# Reviewing minibinder mutations against a Paenibacillus DUF1572 protein

The target is a DUF1572 family protein from Paenibacillus, possibly a single domain of it, and the binder is a 90-residue minibinder.

Target sequence: MKYEFHREWLTKKFEEIRRRLLKAIDQLNEQQLNWVPSASVQSIPSILRHIEDNIMIRVRNSILLEELACDRRSLLEQAHMTKEEAIDLVDRNMLLIINVLNDVSDETLEQLQEVRGKLRSNLDMLHQCAAHYSEHMGQVFYLAKLSLGDSYHTTSV

Starting binder: GFMEEASKVLESNGEDSEIASQIYEAIEDNIETITLDETLSVMEKLGEKLGLEDNPEYRGKMDEAKDVEDLDENYALYNLILILKVLAAQ

This is the structural model for those sequences.
């Protein structure tokens, strides 16, 4: 395959994001998971929902050509989740991207999608997803750390 | 649609929180079709109408939304809606 390095690097990155998010979520009880810090700050479930919606648009719809099923009304309210729902969301969505990286052709990776009026390859967008979800992962870690204080265990190890 | 509804509210008179609440209602009514660029345009005009140019929270959310990466459009929209809710509650 023409893009073997990229597929392997991205797979490793999404596996890392999956593992680290699950490790952070696992430390929280459901009240801590669903904590809304203030009216202007997103909760962990809201951040996770955003990641899922982004994957639905950029991967499921734009790469896999599945019908778009994103619930835009979720933008109006903070999300709430059980720990099981949050774990399942992270597992399902990260494994989806990893399967895409392993299964789609080089030709599919080269195809273009439109993002805010610009054309970008599917491979470029998968790199952008890795960077973007890593940023959101940091937000999740910071919220978890605020809830747990000294009890928080770092996810990088 | 959204731009027409928002325009009518922005031309109206009323308390700041009432104007903000009406913009939120316009967003809610059109949530399926609004774009980040449309919402930014409306929020810029709202800030001018309500005198929010130097409000740190408003300015911060607006600056973040303008600097959003291509993939983060819904995240930016969500944050603009959050600040709008705060304004409506005052």
């Amino acid at each position: 395959m023409k893009y073997e390095f990229h597929r392997e690097w991205l797979t490793k990155k999404f596996e890392e994001i999956r593992r680290r998010l699950l490790k952070a979520i696992d430390q929280l009880n459901e009240q801590q998971l669903n904590w809304v810090p203030s009216a202007s700050v997103q909760s962990i479930p809201s951040i996770l929902r955003h990641i899922e919606d982004n994957i639905m648009i950029r991967v499921r719809n734009s790469i896999l050509l599945e019908e778009l099923a994103c619930d835009r009304r979720s933008l109006l309210e903070q999300a709430h989740m059980t720990k099981e729902e949050a774990i399942d969301l992270v597992d399902r969505n990260m494994l989806l991207i990893i399967n895409v990286l392993n299964d789609v052709s080089d030709e599919t990776l080269e195809q273009l999608q439109e993002v805010r009026g610009k054309l970008r390859s599917n491979l470029d967008m998968l790199h952008q997803c890795a960077a973007h979800y890593s940023e959101h992962m940091g937000q999740v870690f910071y919220l978890a750390k605020l809830s747990l204080g000294d009890s928080y265990h770092t996810t990088s190890v | 649609g959204f731009m027409e509804e928002a325009s009518k509210v922005l031309e109206s008179n009323g308390e700041d929180s009432e104007i903000a609440s009406q913009i939120y209602e316009a967003i809610e009514d059109n949530i399926e079709t609004i774009t980040l660029d449309e919402t930014l345009s409306v929020m810029e005009k709202l800030g001018e109408k309500l005198g929010l140019e130097d409000n740190p929270e408003y300015r911060g959310k607006m600056d973040e939304a303008k600097d959003v990466e291509d993939l983060d459009e819904n995240y930016a929209l969500y944050n603009l809606i959050l600040i709008l809710k705060v304004l409506a509650a005052q």

The site is largely helical. It includes the target's H50, H132 and H136, a stretch running from R72 through L75 and L76, a loop carrying S40 and Q42, and a basic patch at R116 and K118.

Nothing here is measured in a lab: every structure and outcome is a model's prediction. Each mutant is made from, and compared with, the baseline, meaning the best design so far. Mutated positions always belong to the binder.

## I to V at position 27 and E to Q at position 32

This mutant and the baseline are predicted to bind about the same. Position 27, in helix 2, only grazes the target's L76 either way. In the following loop, Q32 replaces a like-charge approach to the target's D71 with a hydrogen bond. That looks favorable, but the pair brings no net gain and is not kept.

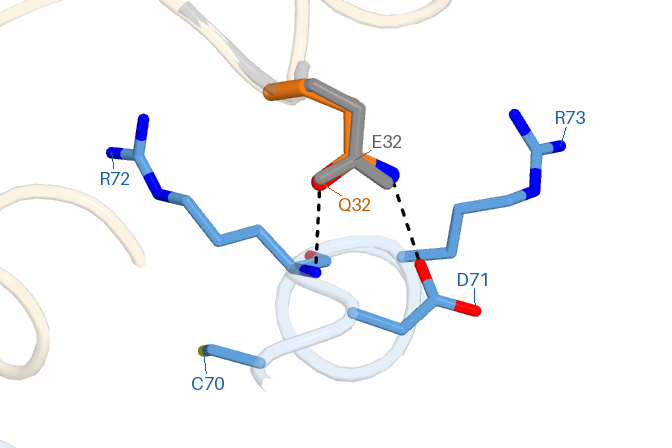
E to Q at position 32 near the target's D71 and R72, with the old side chain gray, the new one orange and target residues blue. The close-ups each come from a single predicted structure, whose polar contacts are dashed; the text follows the consensus of the predictions, so the two can differ.

## K to I at position 85

This mutation is worth a look because it severely impairs predicted binding. K85, in helix 5, hydrogen-bonds to the backbone of the target's L76, which isoleucine's side chain cannot do. The model no longer places the binder reliably, suggesting that this polar contact helps anchor the helix.

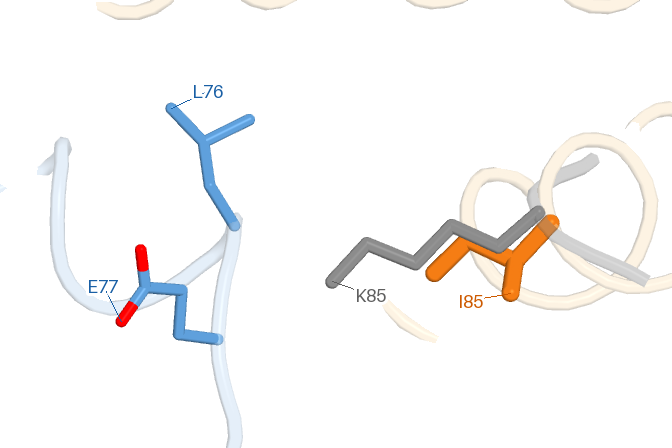
K to I at position 85, overlaid on the earlier pose, with the target's L76 and E77.

## Y to W at position 24

From what the model says, this mutation likely diminishes binding. Both rings rest against the target's L76 from helix 2. Elsewhere, the binder's N74 loses its packing with the target's L75, while the binder's Y78 gains backbone hydrogen bonds. These mixed shifts do not clearly explain the decline.

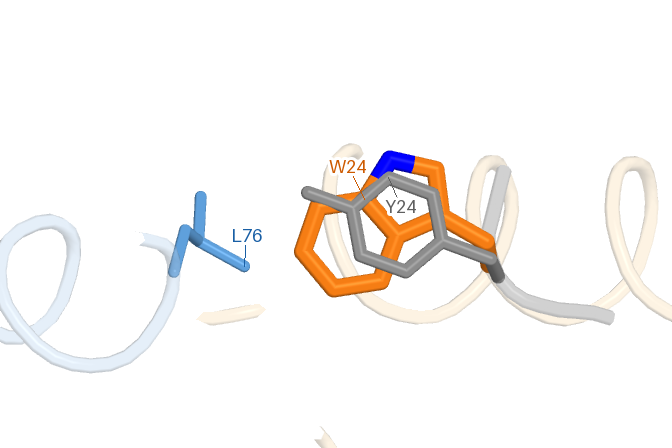
Y to W at position 24 beside the target's L76.

## E to I at position 28 and L to F at position 77

Against the baseline, this pair is predicted to make a poorer binder. In helix 2, I28 still meets the target's L76 but gives up the salt bridge to R73. In helix 5, F77 loses the leucine's fit against the target's L75, and the binder's N74 lets go of the target's R72 and L75. Either mutation could be responsible.

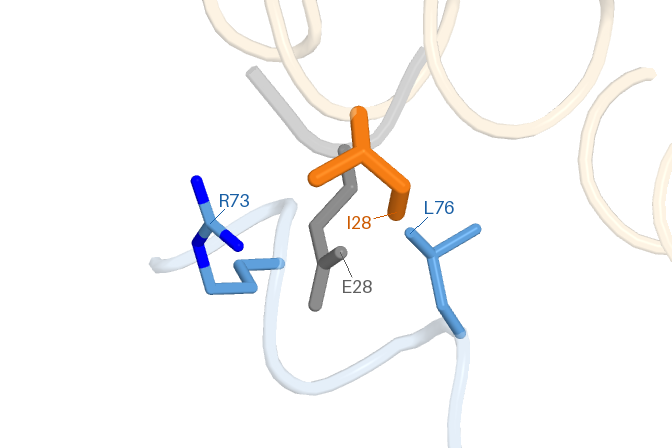
E to I at position 28 with the target's R73 and L76.

## I to Y at position 34

This mutation yields a binder expected to grip the target less firmly. The loop residue keeps its backbone hydrogen bond to the target's R72, and the new ring adds packing there. However, the binder's N74 and Y78 lose hydrogen bonds to the target's R72 and S46, respectively. The extra bulk may unsettle the surrounding fit.

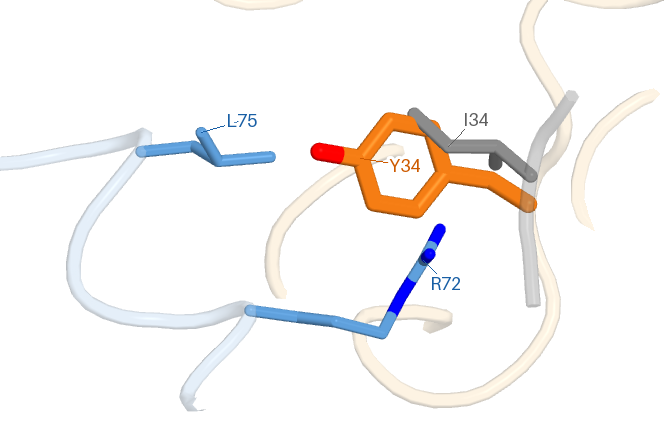
I to Y at position 34 with the target's R72 and L75.

## D to N at position 37 and V to I at position 68

With these mutations, the predicted interaction is probably undermined. D37, in helix 3, forms a salt bridge with the target's R116, which neutral N37 merely brushes. In helix 4, V68's faint contact with that arginine fades with isoleucine. The lost charge is a plausible cause, though the pair does not isolate it.

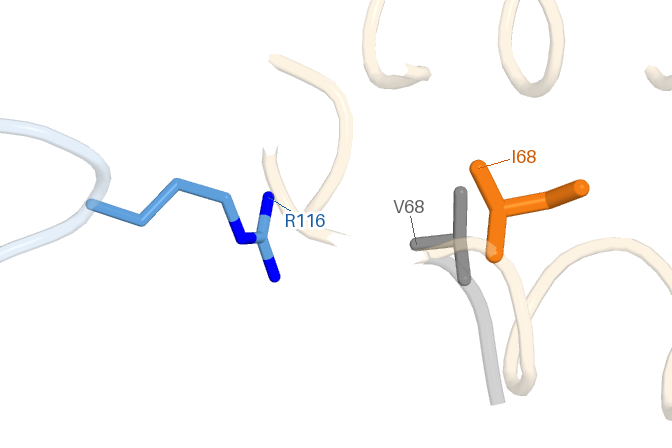
V to I at position 68 near the target's R116.

## D to Y at position 37

Set against the baseline, this mutant is predicted to bind more weakly. The salt bridge to the target's R116 disappears, and tyrosine finds no lasting contact in return. Both replacements at 37 remove the negative charge, which supports a preference for an acid here.

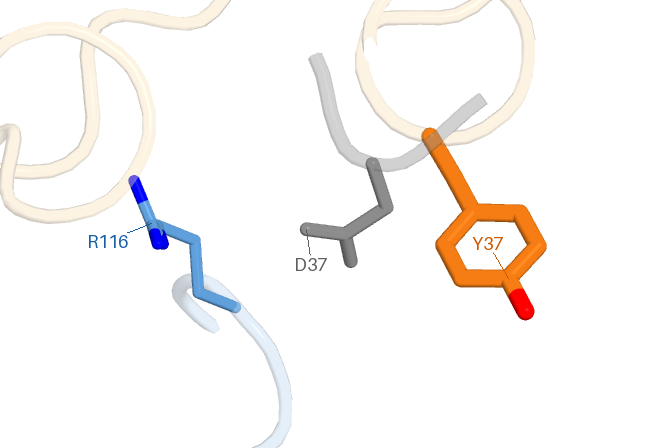
D to Y at position 37 near the target's R116.

## I to L at position 31 and I to V at position 81

This pair merits attention because it probably impairs modelled binding. I31, in a loop, and I81, in helix 5, both lie against the target's L75. L31 keeps its other partners but leaves that leucine, and the shorter V81 meets the target's L76 instead. Even conservative swaps appear able to loosen the hydrophobic cover over L75.

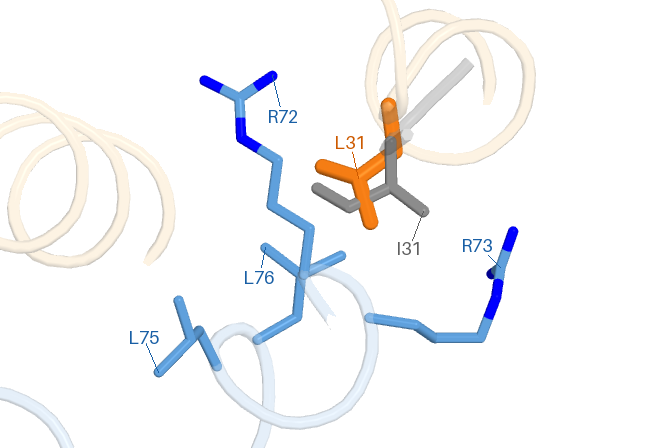
I to L at position 31 with the target's R72, R73, L75 and L76.

## E to D at position 32 and D to L at position 72

The model suggests that these mutations greatly diminish binding. D32 shortens an acid near the target's D71. Position 72, in the loop between helices 4 and 5, loses the carboxylate that hydrogen-bonds to the target's H136. No dependable binding arrangement emerges, so the blame cannot be divided.

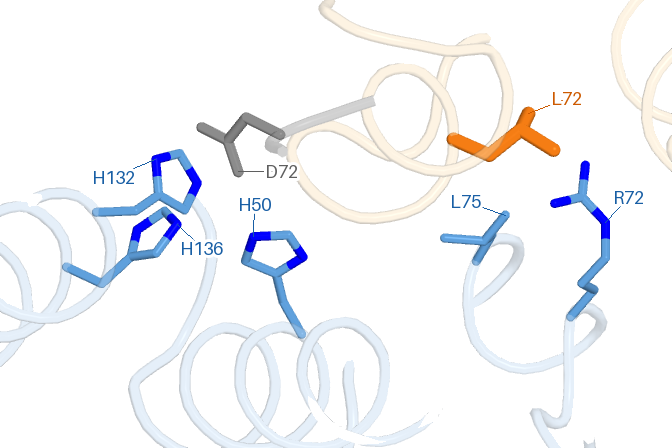
D to L at position 72, overlaid on the earlier pose, with the target's H50, H132 and H136.

## D to Q at position 72 and L to S at position 82

This pair is predicted to leave a far poorer binder than the baseline. Q72 is polar but longer than aspartate and uncharged. In helix 5, S82 removes much of the side chain that lies against the target's S40. The binder's placement again becomes uncertain. Position 72 is the common suspect, but it has changed only alongside another mutation so far.

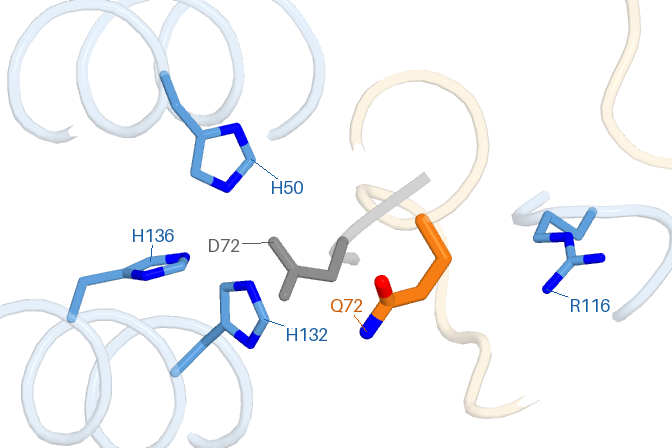
D to Q at position 72, overlaid on the earlier pose, with the target's H50, H132 and H136.

## E to A at position 69

This mutation yields a binder predicted to hold the target more firmly. E69, in helix 4, hardly reaches the target's H132, whereas A69 sits against its R116. The binder's D70 gains salt bridges to the target's R116 and K118, and its D72 now packs against N54. Trimming a little-used side chain may let this segment seat better. The mutant becomes the baseline.

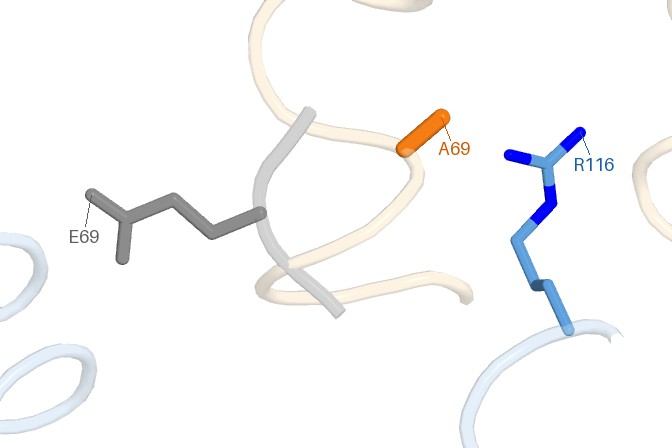
E to A at position 69 beside the target's R116, with the old binder overlaid on the new pose.

## D to V at position 70 and K to H at position 85

These mutations badly undermine the modelled interaction. V70, in helix 4, cannot form salt bridges with the target's R116 and K118. H85 lacks lysine's reach toward the backbone of the target's L76. The model finds no convincing pose, and either loss could account for that.

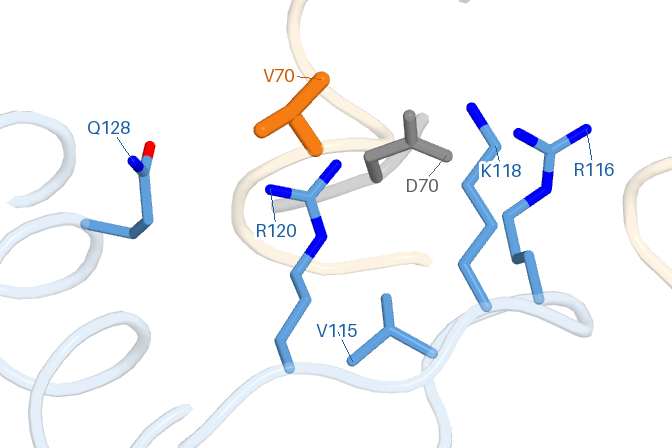
D to V at position 70, overlaid on the earlier pose, with the target's V115, R116 and K118.

## Y to Q at position 78

Compared with the baseline, this mutant is predicted to bind more tightly. The helix 5 tyrosine packs against the target's Q42, H50 and L75. Glutamine keeps the latter two contacts and hydrogen-bonds to the target's H50 and the backbone of its L75 and E77. The binder's K85 also gains a salt bridge to E77. A flexible amide, able to donate and accept hydrogen bonds, seems to suit this polar spot better than a ring. It is carried forward.

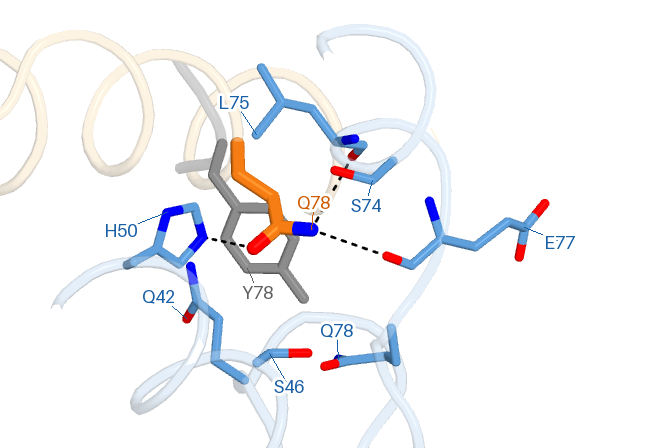
Y to Q at position 78 with the target's Q42, H50, L75 and E77.

## Y to W at position 24 and L to F at position 82

This pair deserves a look because it improves predicted binding. W24 lies against the target's L76, as tyrosine does. F82 retains contact with the target's S40 and Q42 and extends to its E77 and Q78. That broader coverage is a tempting explanation, since W24 alone fares worse earlier. However, the baseline has since changed and F82 is never tested alone. Both mutations are kept.

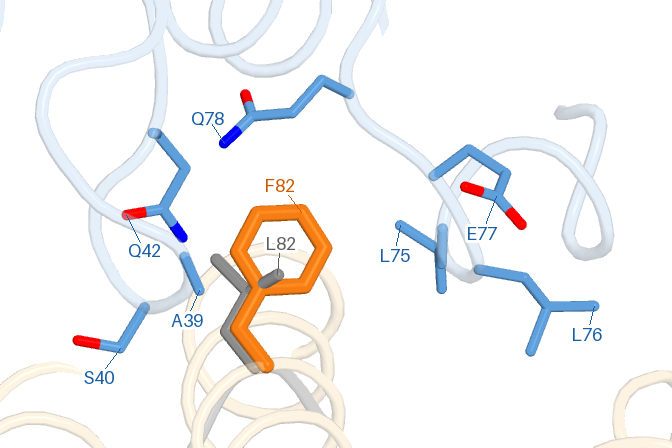
L to F at position 82 with the target's S40, Q42, E77 and Q78.

## N to G at position 79

According to the model, this mutation likely has little effect on binding. Glycine in helix 5 gives up a hydrogen bond to the target's Q42. The binder's Q78 loses its own bond to Q42, and its N74 loses one to the target's R72. These bonds appear dispensable here, but the baseline keeps N79.

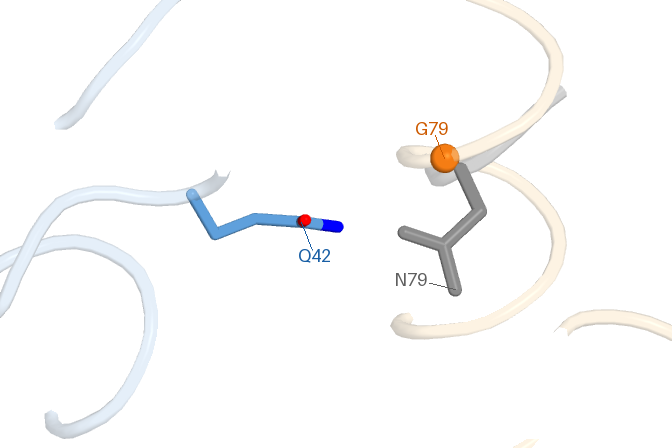
N to G at position 79 beside the target's Q42.

## D to K at position 72

Against the baseline, this mutation is predicted to produce a much poorer binder. D72 now nestles against the target's N54 and H132, hydrogen-bonding to the histidine. With long, positive lysine, the binder has no reliable placement. This single mutation, together with the leucine and glutamine pairs, suggests that the spot needs a short acid.

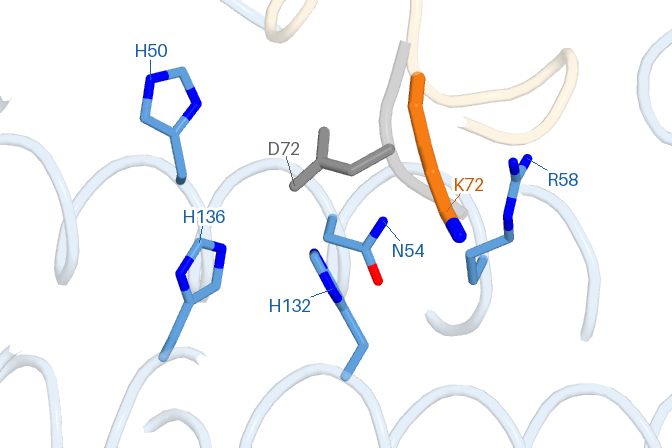
D to K at position 72, overlaid on the earlier pose, with the target's N54, H132 and H136.

## D to H at position 70

This mutation yields a binder expected to grip far less firmly. D70 forms salt bridges with the target's R116 and K118 and a backbone hydrogen bond to its R58. H70 only skims the area, and the binder's D72 loses its packing with the target's N54. As in the valine pair, removing negative charge from this basic patch is a likely cause.

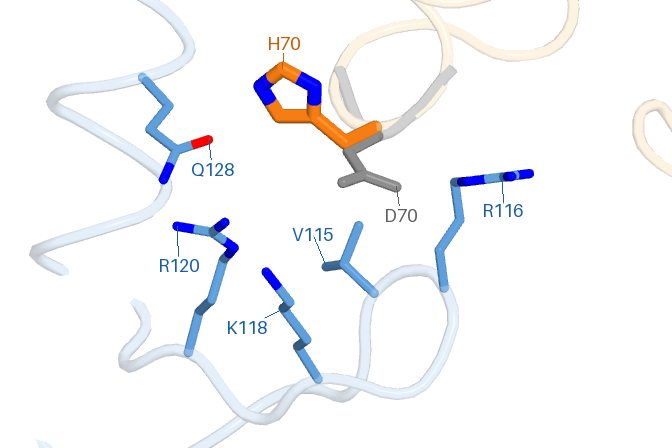
D to H at position 70 with the target's V115, R116 and K118.

## The resulting design

The best design carries E to A at position 69, Y to Q at position 78, Y to W at position 24 and L to F at position 82. It is predicted to bind far better than the starting binder, with a confidently modelled interface.

Final binder: GFMEEASKVLESNGEDSEIASQIWEAIEDNIETITLDETLSVMEKLGEKLGLEDNPEYRGKMDEAKDVADLDENYALQNLIFILKVLAAQ

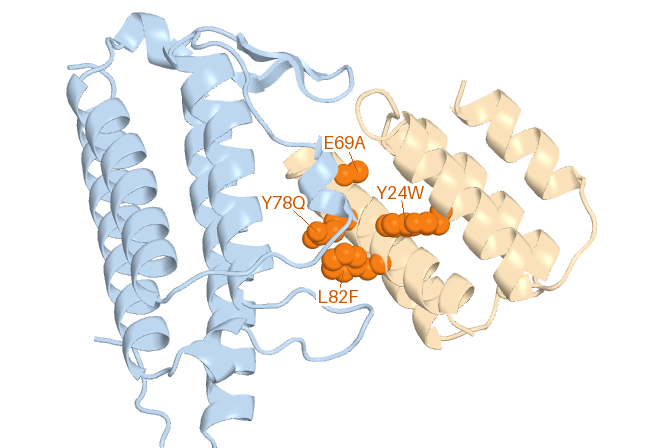
The whole final complex, with the target pale blue, the binder pale orange and side chains that differ from the start as orange spheres.

## What this target wants

The predictions favor acids at binder positions 70 and 37, facing the target's basic patch, and aspartate at 72 beside its histidines. They also favor lysine at 85, reaching the target's L76 backbone and E77. Replacing D70, D72 or K85 alone gives some of the largest predicted losses, so avoid disturbing them.

Around those anchors, the models prefer small alanine at 69 and hydrogen-bonding glutamine at 78. F82 and W24 are supported only as a pair. The binder's I31, L77 and I81 cover the target's L75 and L76 region, and E28 pairs with its R73; these look worth retaining, though the evidence comes from double mutants. The binder's L71 and Y75 sit against the target's histidines but remain untested.

Positions 27, 32 and 79 appear to tolerate V and Q together at the first two and G at the third. Avoid tyrosine at 34, and do not assume that extra bulk or one more contact will improve predicted binding.